A protein surface that mixes exposed hydrophobic side chains with charged ones poses a chemical problem: a binder has to cover the nonpolar parts while offering suitable partners to the polar groups it takes out of water. Our example is a DUF3052 domain-containing protein from Bacillales, at a site formed mainly by helices and the loops beside them. The binder is a nanobody, numbered sequentially along its chain rather than by an antibody scheme.

Target sequence: MDELLKKLRYKQGPAILLNAPEGYQSLIEEADNENDKMEFLLMFANNSEEVKTWFPKALSVLKEDGIFWIAFPKKSSKVKTDINRDTLFKLVQELSDFRAVSNVSLDEKWSALRFRHQDLVKSKK

Starting nanobody: QVQLVESGGGLVQVGGSLRLSCVVSGSTSGNNIMGWYRQAPGKRREMVADIYSTGYAEYAGSVKGRFTISRDNAKKTSYLQMNNVKPEDTGVYYCRLLSRGDYWGQGTQVTVSS

Modelled complex:
Amino acid sequence: MDELLKKLRYKQGPAILLNAPEGYQSLIEEADNENDKMEFLLMFANNSEEVKTWFPKALSVLKEDGIFWIAFPKKSSKVKTDINRDTLFKLVQELSDFRAVSNVSLDEKWSALRFRHQDLVKSKK
Amino acid sequence: QVQLVESGGGLVQVGGSLRLSCVVSGSTSGNNIMGWYRQAPGKRREMVADIYSTGYAEYAGSVKGRFTISRDNAKKTSYLQMNNVKPEDTGVYYCRLLSRGDYWGQGTQVTVSS
């Protein structure tokens, strides 16, 4: 359990899960003040349509360079989907200036990609 | 500095039309999301519409089919075409830019009269 939180880079601060599947057991205590900007955000998307629907909401609550993950179904999840790691990366790149910077396995059903704005990634060159 | 300036607000009769514009100045190159929000007296600010640089748009249920968001990326401008307006559309309309940062305009008043 603590190993997953380390992989997600979550330490503390306002956090939220968006579009989590029904019955998903979160290890993260979610913020209850929607006026706070989130230091940590985990957005679930089953397909490309959900990515497009939820991405603006994620950005609206995420603090600048907050920790931002998009969870997507693994093949083993039995979810019929048009996204995987590579196509999710390409979709977010097409829609925004955010870029994938790491990936992790959440559980048997979900993987996640972490995104940062490209200006913050390029500054390390 | 990123600045957003709305224009086009005013008085409009029930069933009429109005077009709002929002011009973004400052460094905003790249792919982003522009949006329109509104706040009626005594109510919370609510999303009206969002649009990606690609042209994908999403709408609040209360305005779907009546309002259209569009953008001109070369002019750094978004537009909200409000058709068949209703009294409940009255409020201050705010332009929003979601990019690396989160930016708001100062708002423009829309008043729907009978």

All structures and effects here are computed, and none is confirmed by experiment.

At the start, the nanobody's CDR1 reaches target Ser96 and Asp97, CDR2 lies along the helix bearing Lys52 and Pro56, and CDR3 covers the region from Leu59 to Glu64. Mutations always refer to the binder. Each mutant is compared with the parent sequence, meaning the best design so far, and replaces it only by improving on it.

In the T54I variant, the binder's predicted hold on the target is essentially unchanged. Binder Thr54, in CDR2, only grazes target Glu94 and Leu95, whereas the larger isoleucine packs against both. The added contact brings no clear benefit, and the parent sequence stays.

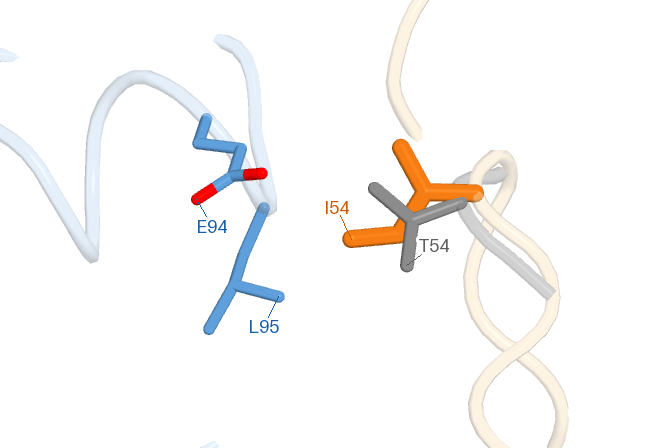
T54I beside target Glu94 and Leu95, with the old side chain gray, the new one orange and target residues blue, as in all the close-ups. In every panel, a dashed line is a polar contact in that particular model; the description keeps to bonds found in a majority of the models.

If L98T+R100S is introduced into CDR3, binding is predicted to weaken greatly. Binder Leu98 packs against target Pro56, Leu59 and Ser60, and threonine loses the Leu59 contact. Binder Arg100 forms a salt bridge with target Glu64 and rests on His117 and Leu120, while serine makes only a backbone hydrogen bond to Leu59. The pose shifts, breaking the salt bridge from framework Arg44 to target Glu34. Shortening both side chains probably removes too much support, though we cannot apportion the loss.

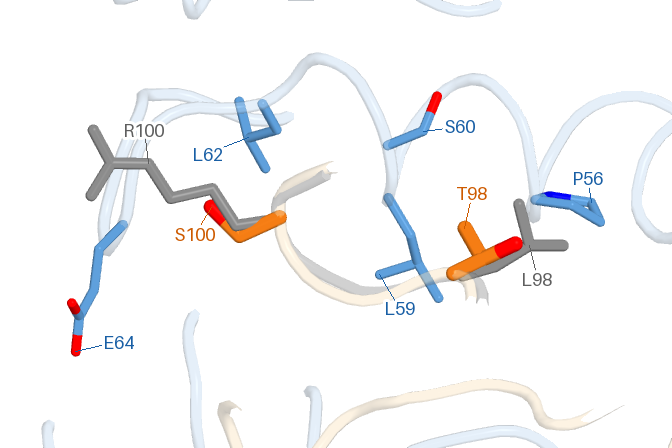
L98T+R100S near target Pro56, Leu59, Ser60 and Glu64, with the old binder laid onto the new pose.

Mutant N31K+S99G shows enhanced predicted binding and becomes the parent sequence. In CDR1, Asn31 touches target Ser96 and hydrogen-bonds to Asp97 through its backbone. Lys31 keeps the Ser96 contact and one of those bonds, then reaches further to pack on Leu95 and bond to the backbone of Gln93. Lysine suits such a helix end, with a nonpolar stem and a tip that can donate to a carbonyl. Binder position 99, in CDR3, hardly meets the target as either serine or glycine, but it could affect loop shape, so the credit belongs to the pair.

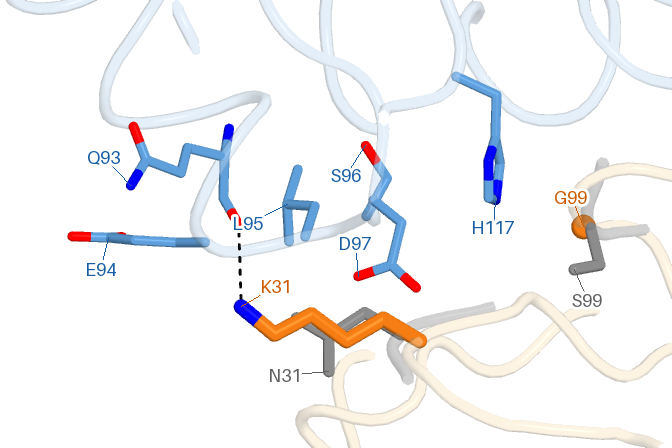
N31K+S99G, with target Gln93 through Asp97 and His117.

In the Y52H variant, the modelled hold on the target is much weaker. Binder Tyr52, in CDR2, hydrogen-bonds to the backbone of target Lys52 and packs against Lys52, Phe55, Pro56 and Leu95. Histidine retains only Pro56 and Leu95, and binder Ile33 loses target Phe55. The smaller, more polar ring seems unable to fill this largely hydrophobic patch or reach the backbone.

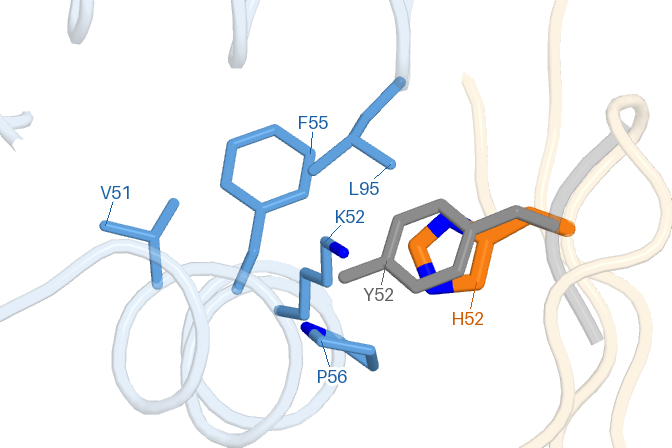
Y52H among target Lys52, Phe55, Pro56 and Leu95.

With S29D+Y52D in the binder, binding is expected to weaken sharply, and no reliable pose emerges. In the parent sequence, CDR1 Ser29 lies at the fringe of target Asp97, so an aspartate there could be repelled. Replacing binder Tyr52 also puts a short, charged group where a ring covered nonpolar surface. Either might contribute, but there are no trustworthy new contacts to check.

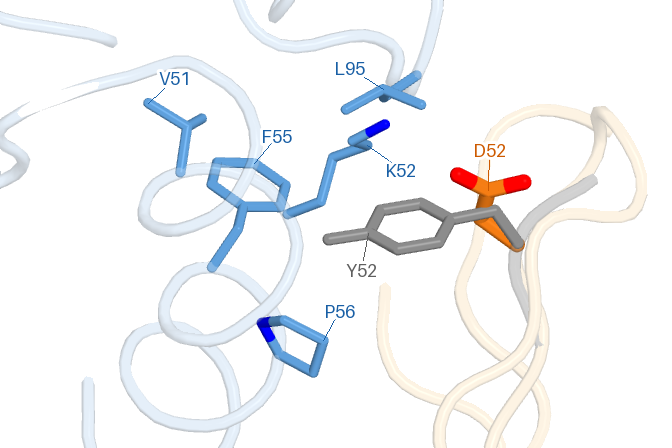
Y52D near target Lys52, Phe55, Pro56 and Leu95, with the variant laid onto the earlier pose.

Mutant K31I has greatly diminished predicted binding, again with no dependable pose. Isoleucine cannot reproduce the bond from the tip of binder Lys31 to the target's Gln93 backbone, and it branches close to the main chain. Since both asparagine and lysine are accommodated, we can infer that this position prefers a polar side chain.

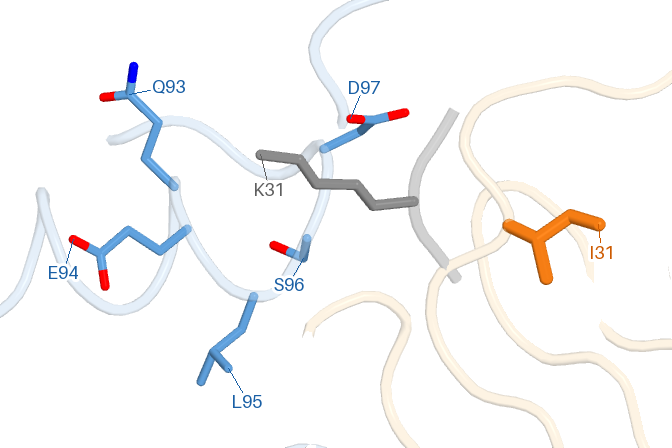
K31I by target Gln93, Leu95, Ser96 and Asp97, with the variant laid onto the earlier pose.

In the D50G+R96L variant, the computed hold is about the same. CDR2 Asp50 only brushes target Pro56, and glycine makes no steady contact. Replacing CDR3 Arg96 removes a positive charge near target Lys37, but also a hydrogen bond to the Ser60 backbone. Binder Tyr37 now bonds to and packs on Ser60, so gains and losses may cancel. Neither mutation is kept.

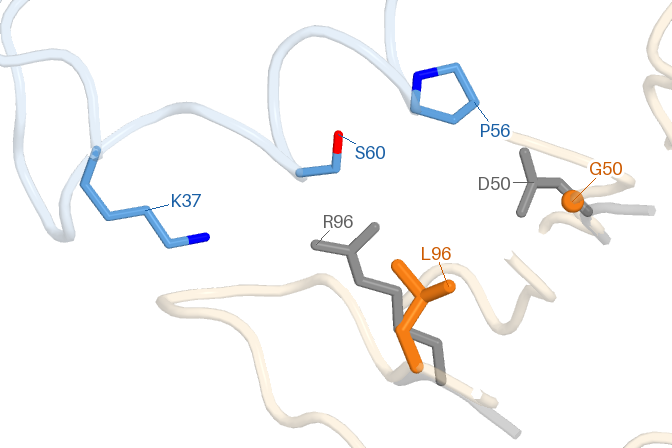
D50G+R96L, with target Lys37, Pro56 and Ser60.

If R100L is introduced, predicted binding stays about level. The binder gives up its salt bridge with target Glu64, yet leucine packs against Glu64, His117 and Leu120. This suggests that nonpolar bulk can stand in for the charge pair, whose value is often modest near water. The parent sequence keeps arginine.

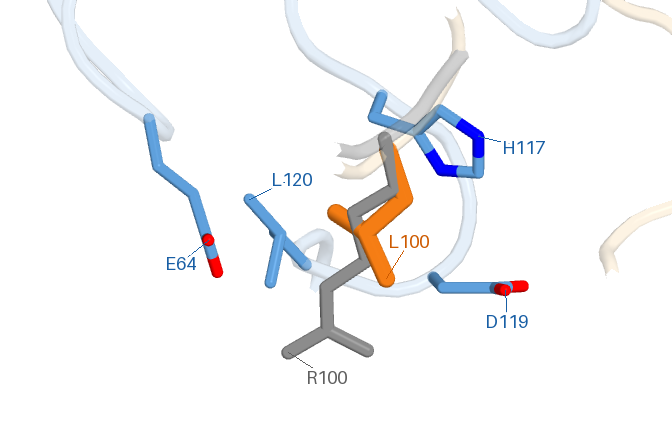
R100L against target Glu64, His117 and Leu120.

Mutant T54I, now made in the parent sequence carrying N31K+S99G, leaves predicted binding preserved. Isoleucine again turns threonine's glancing contact with target Glu94 and Leu95 into packing, and again is not adopted. A closer contact need not be a useful one.

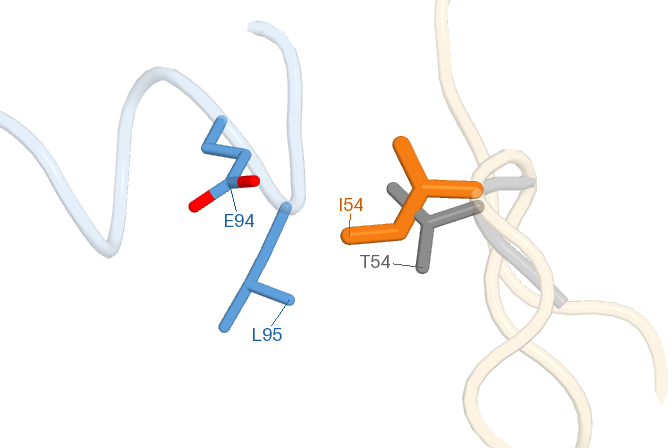
T54I next to target Glu94 and Leu95.

In the Y52F+Y56A variant, the predicted hold is weaker. Binder Phe52 keeps the tyrosine's packing but, lacking a hydroxyl, loses the bond to the target's Lys52 backbone. Binder Tyr56, also in CDR2, bonds to target Glu49 and lies against Lys52, and alanine does neither. Both losses are plausible causes, and this mutant cannot separate them.

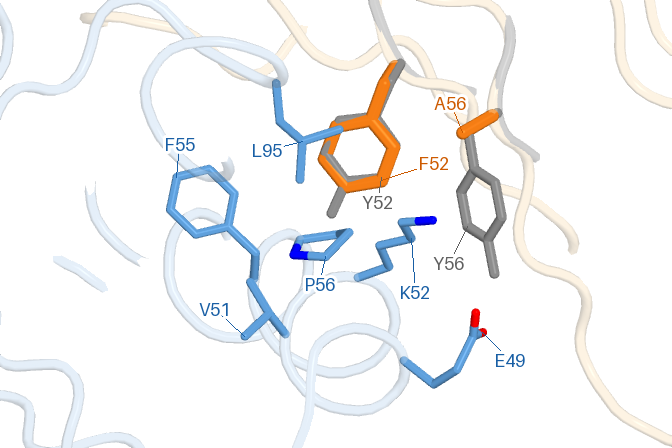
Y52F+Y56A, with target Glu49, Lys52, Phe55, Pro56 and Leu95.

Introducing L98Q is expected to leave binding about the same. Binder Leu98 packs on target Leu59 and Ser60, while glutamine instead bonds to the backbone of Pro56. Binder Arg96 loses both its bond to target Ser60 and its unfavorable proximity to Lys37. Position 98 apparently accepts a polar contact in place of a nonpolar one, with no gain to carry forward.

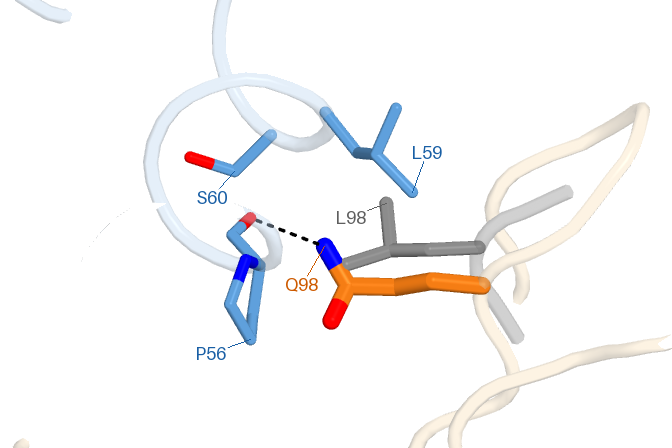
L98Q beside target Pro56, Leu59 and Ser60.

Mutant I33Y shows severely diminished binding in the prediction. Binder Ile33, in CDR1, sits against target Phe55 and Pro56. Tyrosine keeps Pro56 but trades Phe55 for Leu59. The long, flat ring probably fits poorly where a compact aliphatic group nestles, although the exchange of contacts alone does not explain so large a drop.

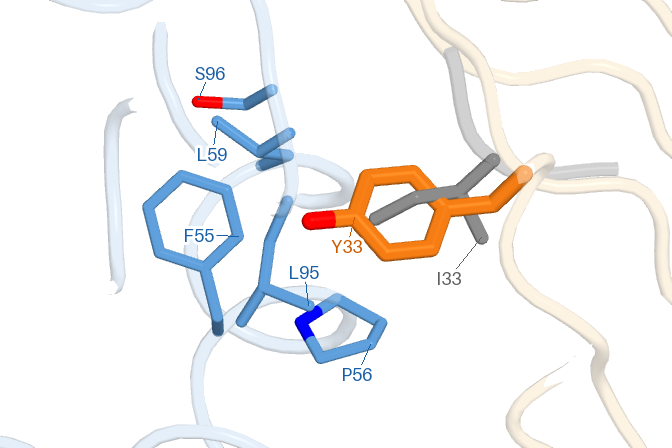
I33Y near target Phe55, Pro56 and Leu59.

In the R100T variant, the modelled hold is weaker. Threonine hydrogen-bonds to target His117 and Asp119 and still packs on His117, but loses Glu64 and Leu120. Binder Tyr56 also loses its bond to target Glu49. Since leucine is tolerated at position 100 without a salt bridge, the likelier shortcoming is too little reach across this patch.

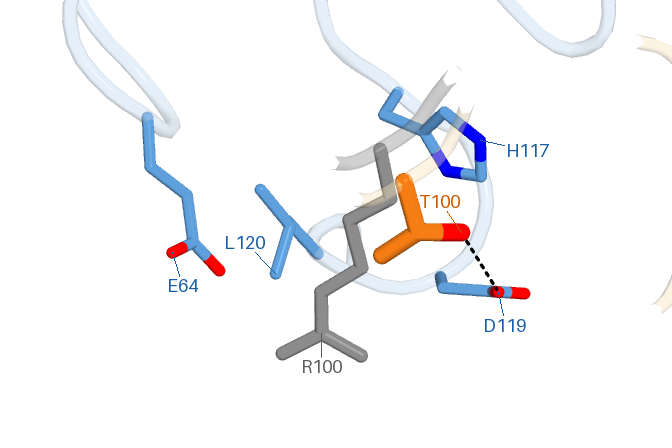
R100T among target Glu64, His117, Asp119 and Leu120.

If E58N is introduced, binding is predicted to improve, and this mutant becomes the parent sequence. Binder Glu58, in CDR2, hydrogen-bonds to target Thr53 but places a negative charge near Glu49. Neutral asparagine gives up the Thr53 bond and bonds to the backbone of target Lys52 instead. The benefit probably comes from relieving repulsion while keeping a polar contact.

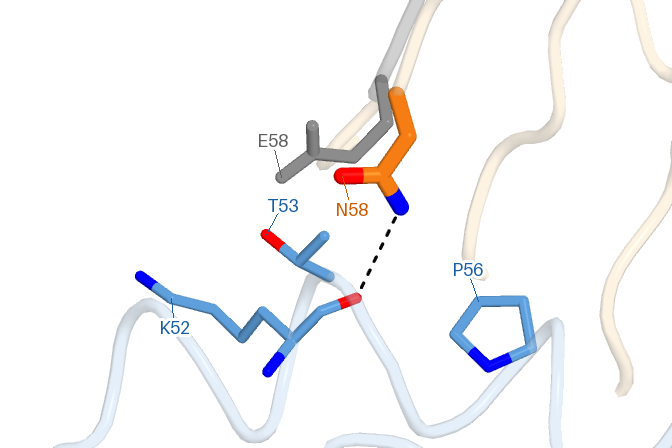
E58N, with target Lys52, Thr53 and Pro56.

Mutant Y52W has diminished predicted binding. Tryptophan retains both the hydrogen bond to the target's Lys52 backbone and the packing on Lys52, Phe55, Pro56 and Leu95, so its own contacts do not explain the result. Binder Ile33 does lose target Phe55, hinting that the larger ring disturbs its neighbor.

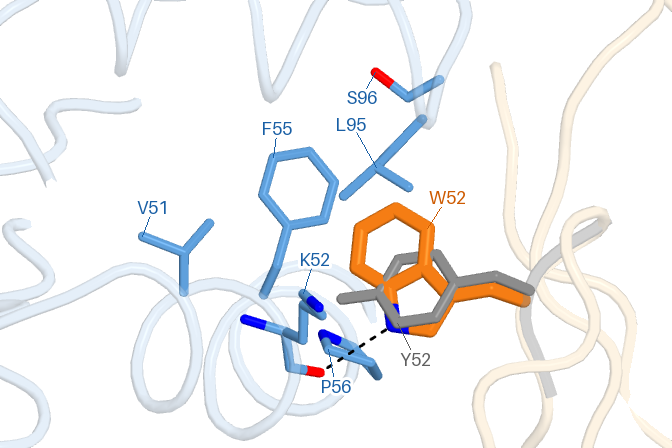
Y52W against target Lys52, Phe55, Pro56 and Leu95.

In the L98I variant, the expected hold is unchanged. Isoleucine packs on target Leu59 and Ser60 just as leucine does. Together with the glutamine result, this suggests a position that is undemanding about side-chain shape. The parent sequence retains leucine.

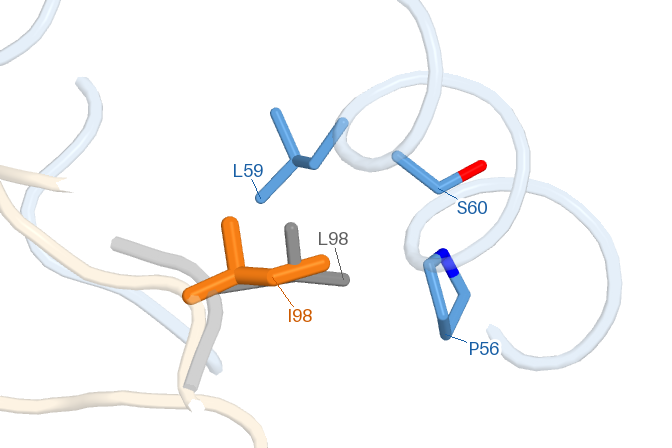
L98I by target Pro56, Leu59 and Ser60.

If G30K is introduced into CDR1, predicted binding stays about the same. Binder Gly30 scarcely meets target Asp97, and lysine finds no steady partner despite that acid nearby. Adjacent Lys31 exchanges packing on target Leu95 for Asp97 and comes near the like charge of target Arg99. An extra charge seems to offer little unless it engages a partner, and the glycine stays.

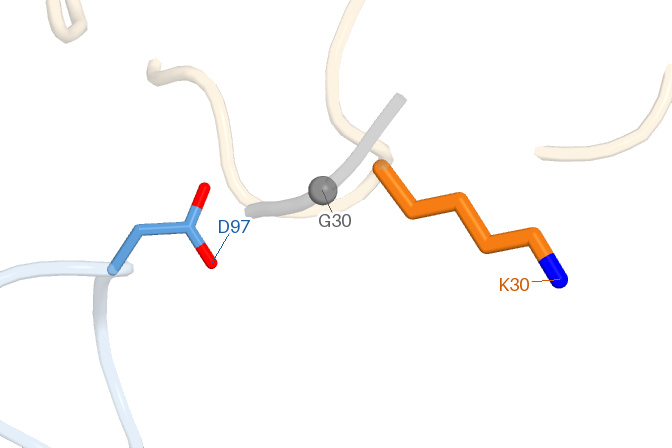
G30K near target Asp97.

Mutant K31F shows greatly diminished computed binding. The contacts of binder Lys31 with target Gln93, Leu95, Ser96 and Asp97 vanish, and phenylalanine makes no steady ones of its own. The pose shifts, separating binder Ile33 from target Phe55 and binder Arg100 from target Leu120. As with isoleucine, a purely hydrophobic side chain appears ill suited to a site rich in backbone polar groups.

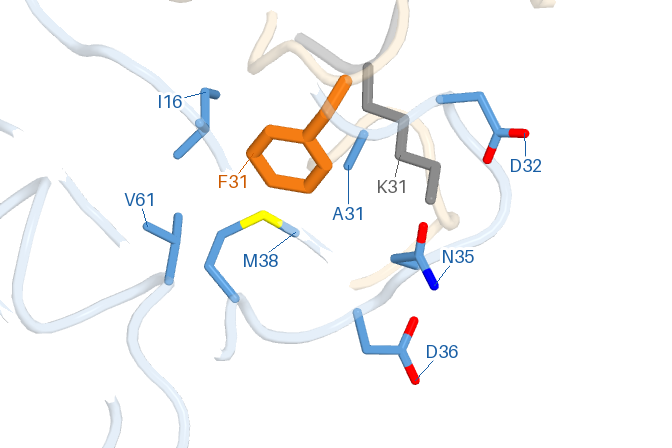
K31F with target Ile16, Ala31, Asp32, Asn35 and Met38, the old binder laid onto the new pose.

In the Y52M variant, the predicted hold is weaker. Methionine packs on target Lys52, Pro56 and Leu95 but loses Phe55 and the backbone hydrogen bond, and binder Ile33 slips from target Phe55 toward Leu59. Taken together, the substitutions at binder position 52 suggest that tyrosine's ring size and hydrogen-bonding ability work as a unit.

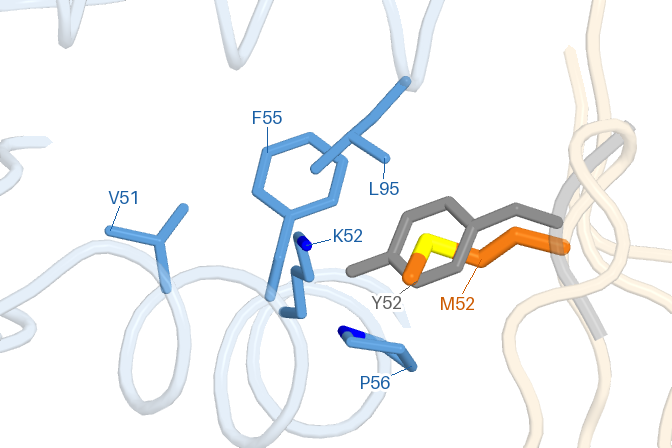
Y52M among target Lys52, Phe55, Pro56 and Leu95.

The best design overall therefore carries N31K+E58N+S99G. Its modelled interface is confident, and its predicted binding is far better than that of the starting nanobody.

Final nanobody: QVQLVESGGGLVQVGGSLRLSCVVSGSTSGKNIMGWYRQAPGKRREMVADIYSTGYANYAGSVKGRFTISRDNAKKTSYLQMNNVKPEDTGVYYCRLLGRGDYWGQGTQVTVSS

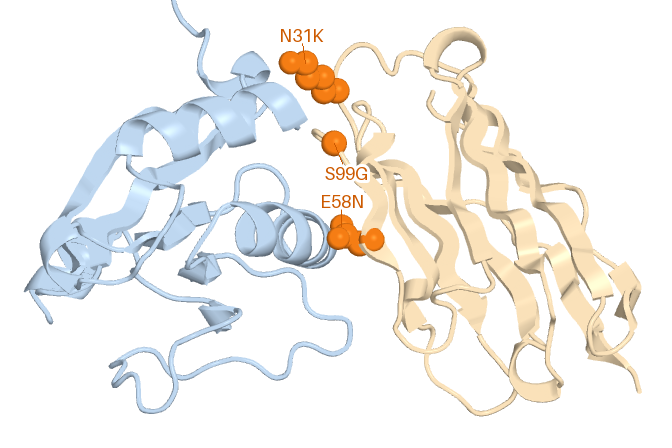
The final complex, with the target pale blue, the binder pale orange and side chains that differ from the start as orange spheres.

For this target, the predictions favor a closely fitted hydrophobic center with polar contacts around it. The center is binder Tyr52 and Ile33, a hydrogen-bonding ring and a compact aliphatic group that together cover target Phe55, Pro56 and Leu95. At binder position 31 they favor a polar side chain that can meet the target's Gln93 to Asp97 segment, best seen with lysine accompanied by Gly99. Position 58 does better with a neutral amide than with an acid near target Glu49, and position 100 calls for enough reach to span target Glu64, His117 and Leu120, as arginine or leucine provides.

Binder positions 30, 54 and 98 tolerate the single substitutions tried without predicted gain. The changes to avoid, by these predictions, are hydrophobic residues at 31, a bulky ring at 33, replacement of Tyr52, and a short polar side chain at 100.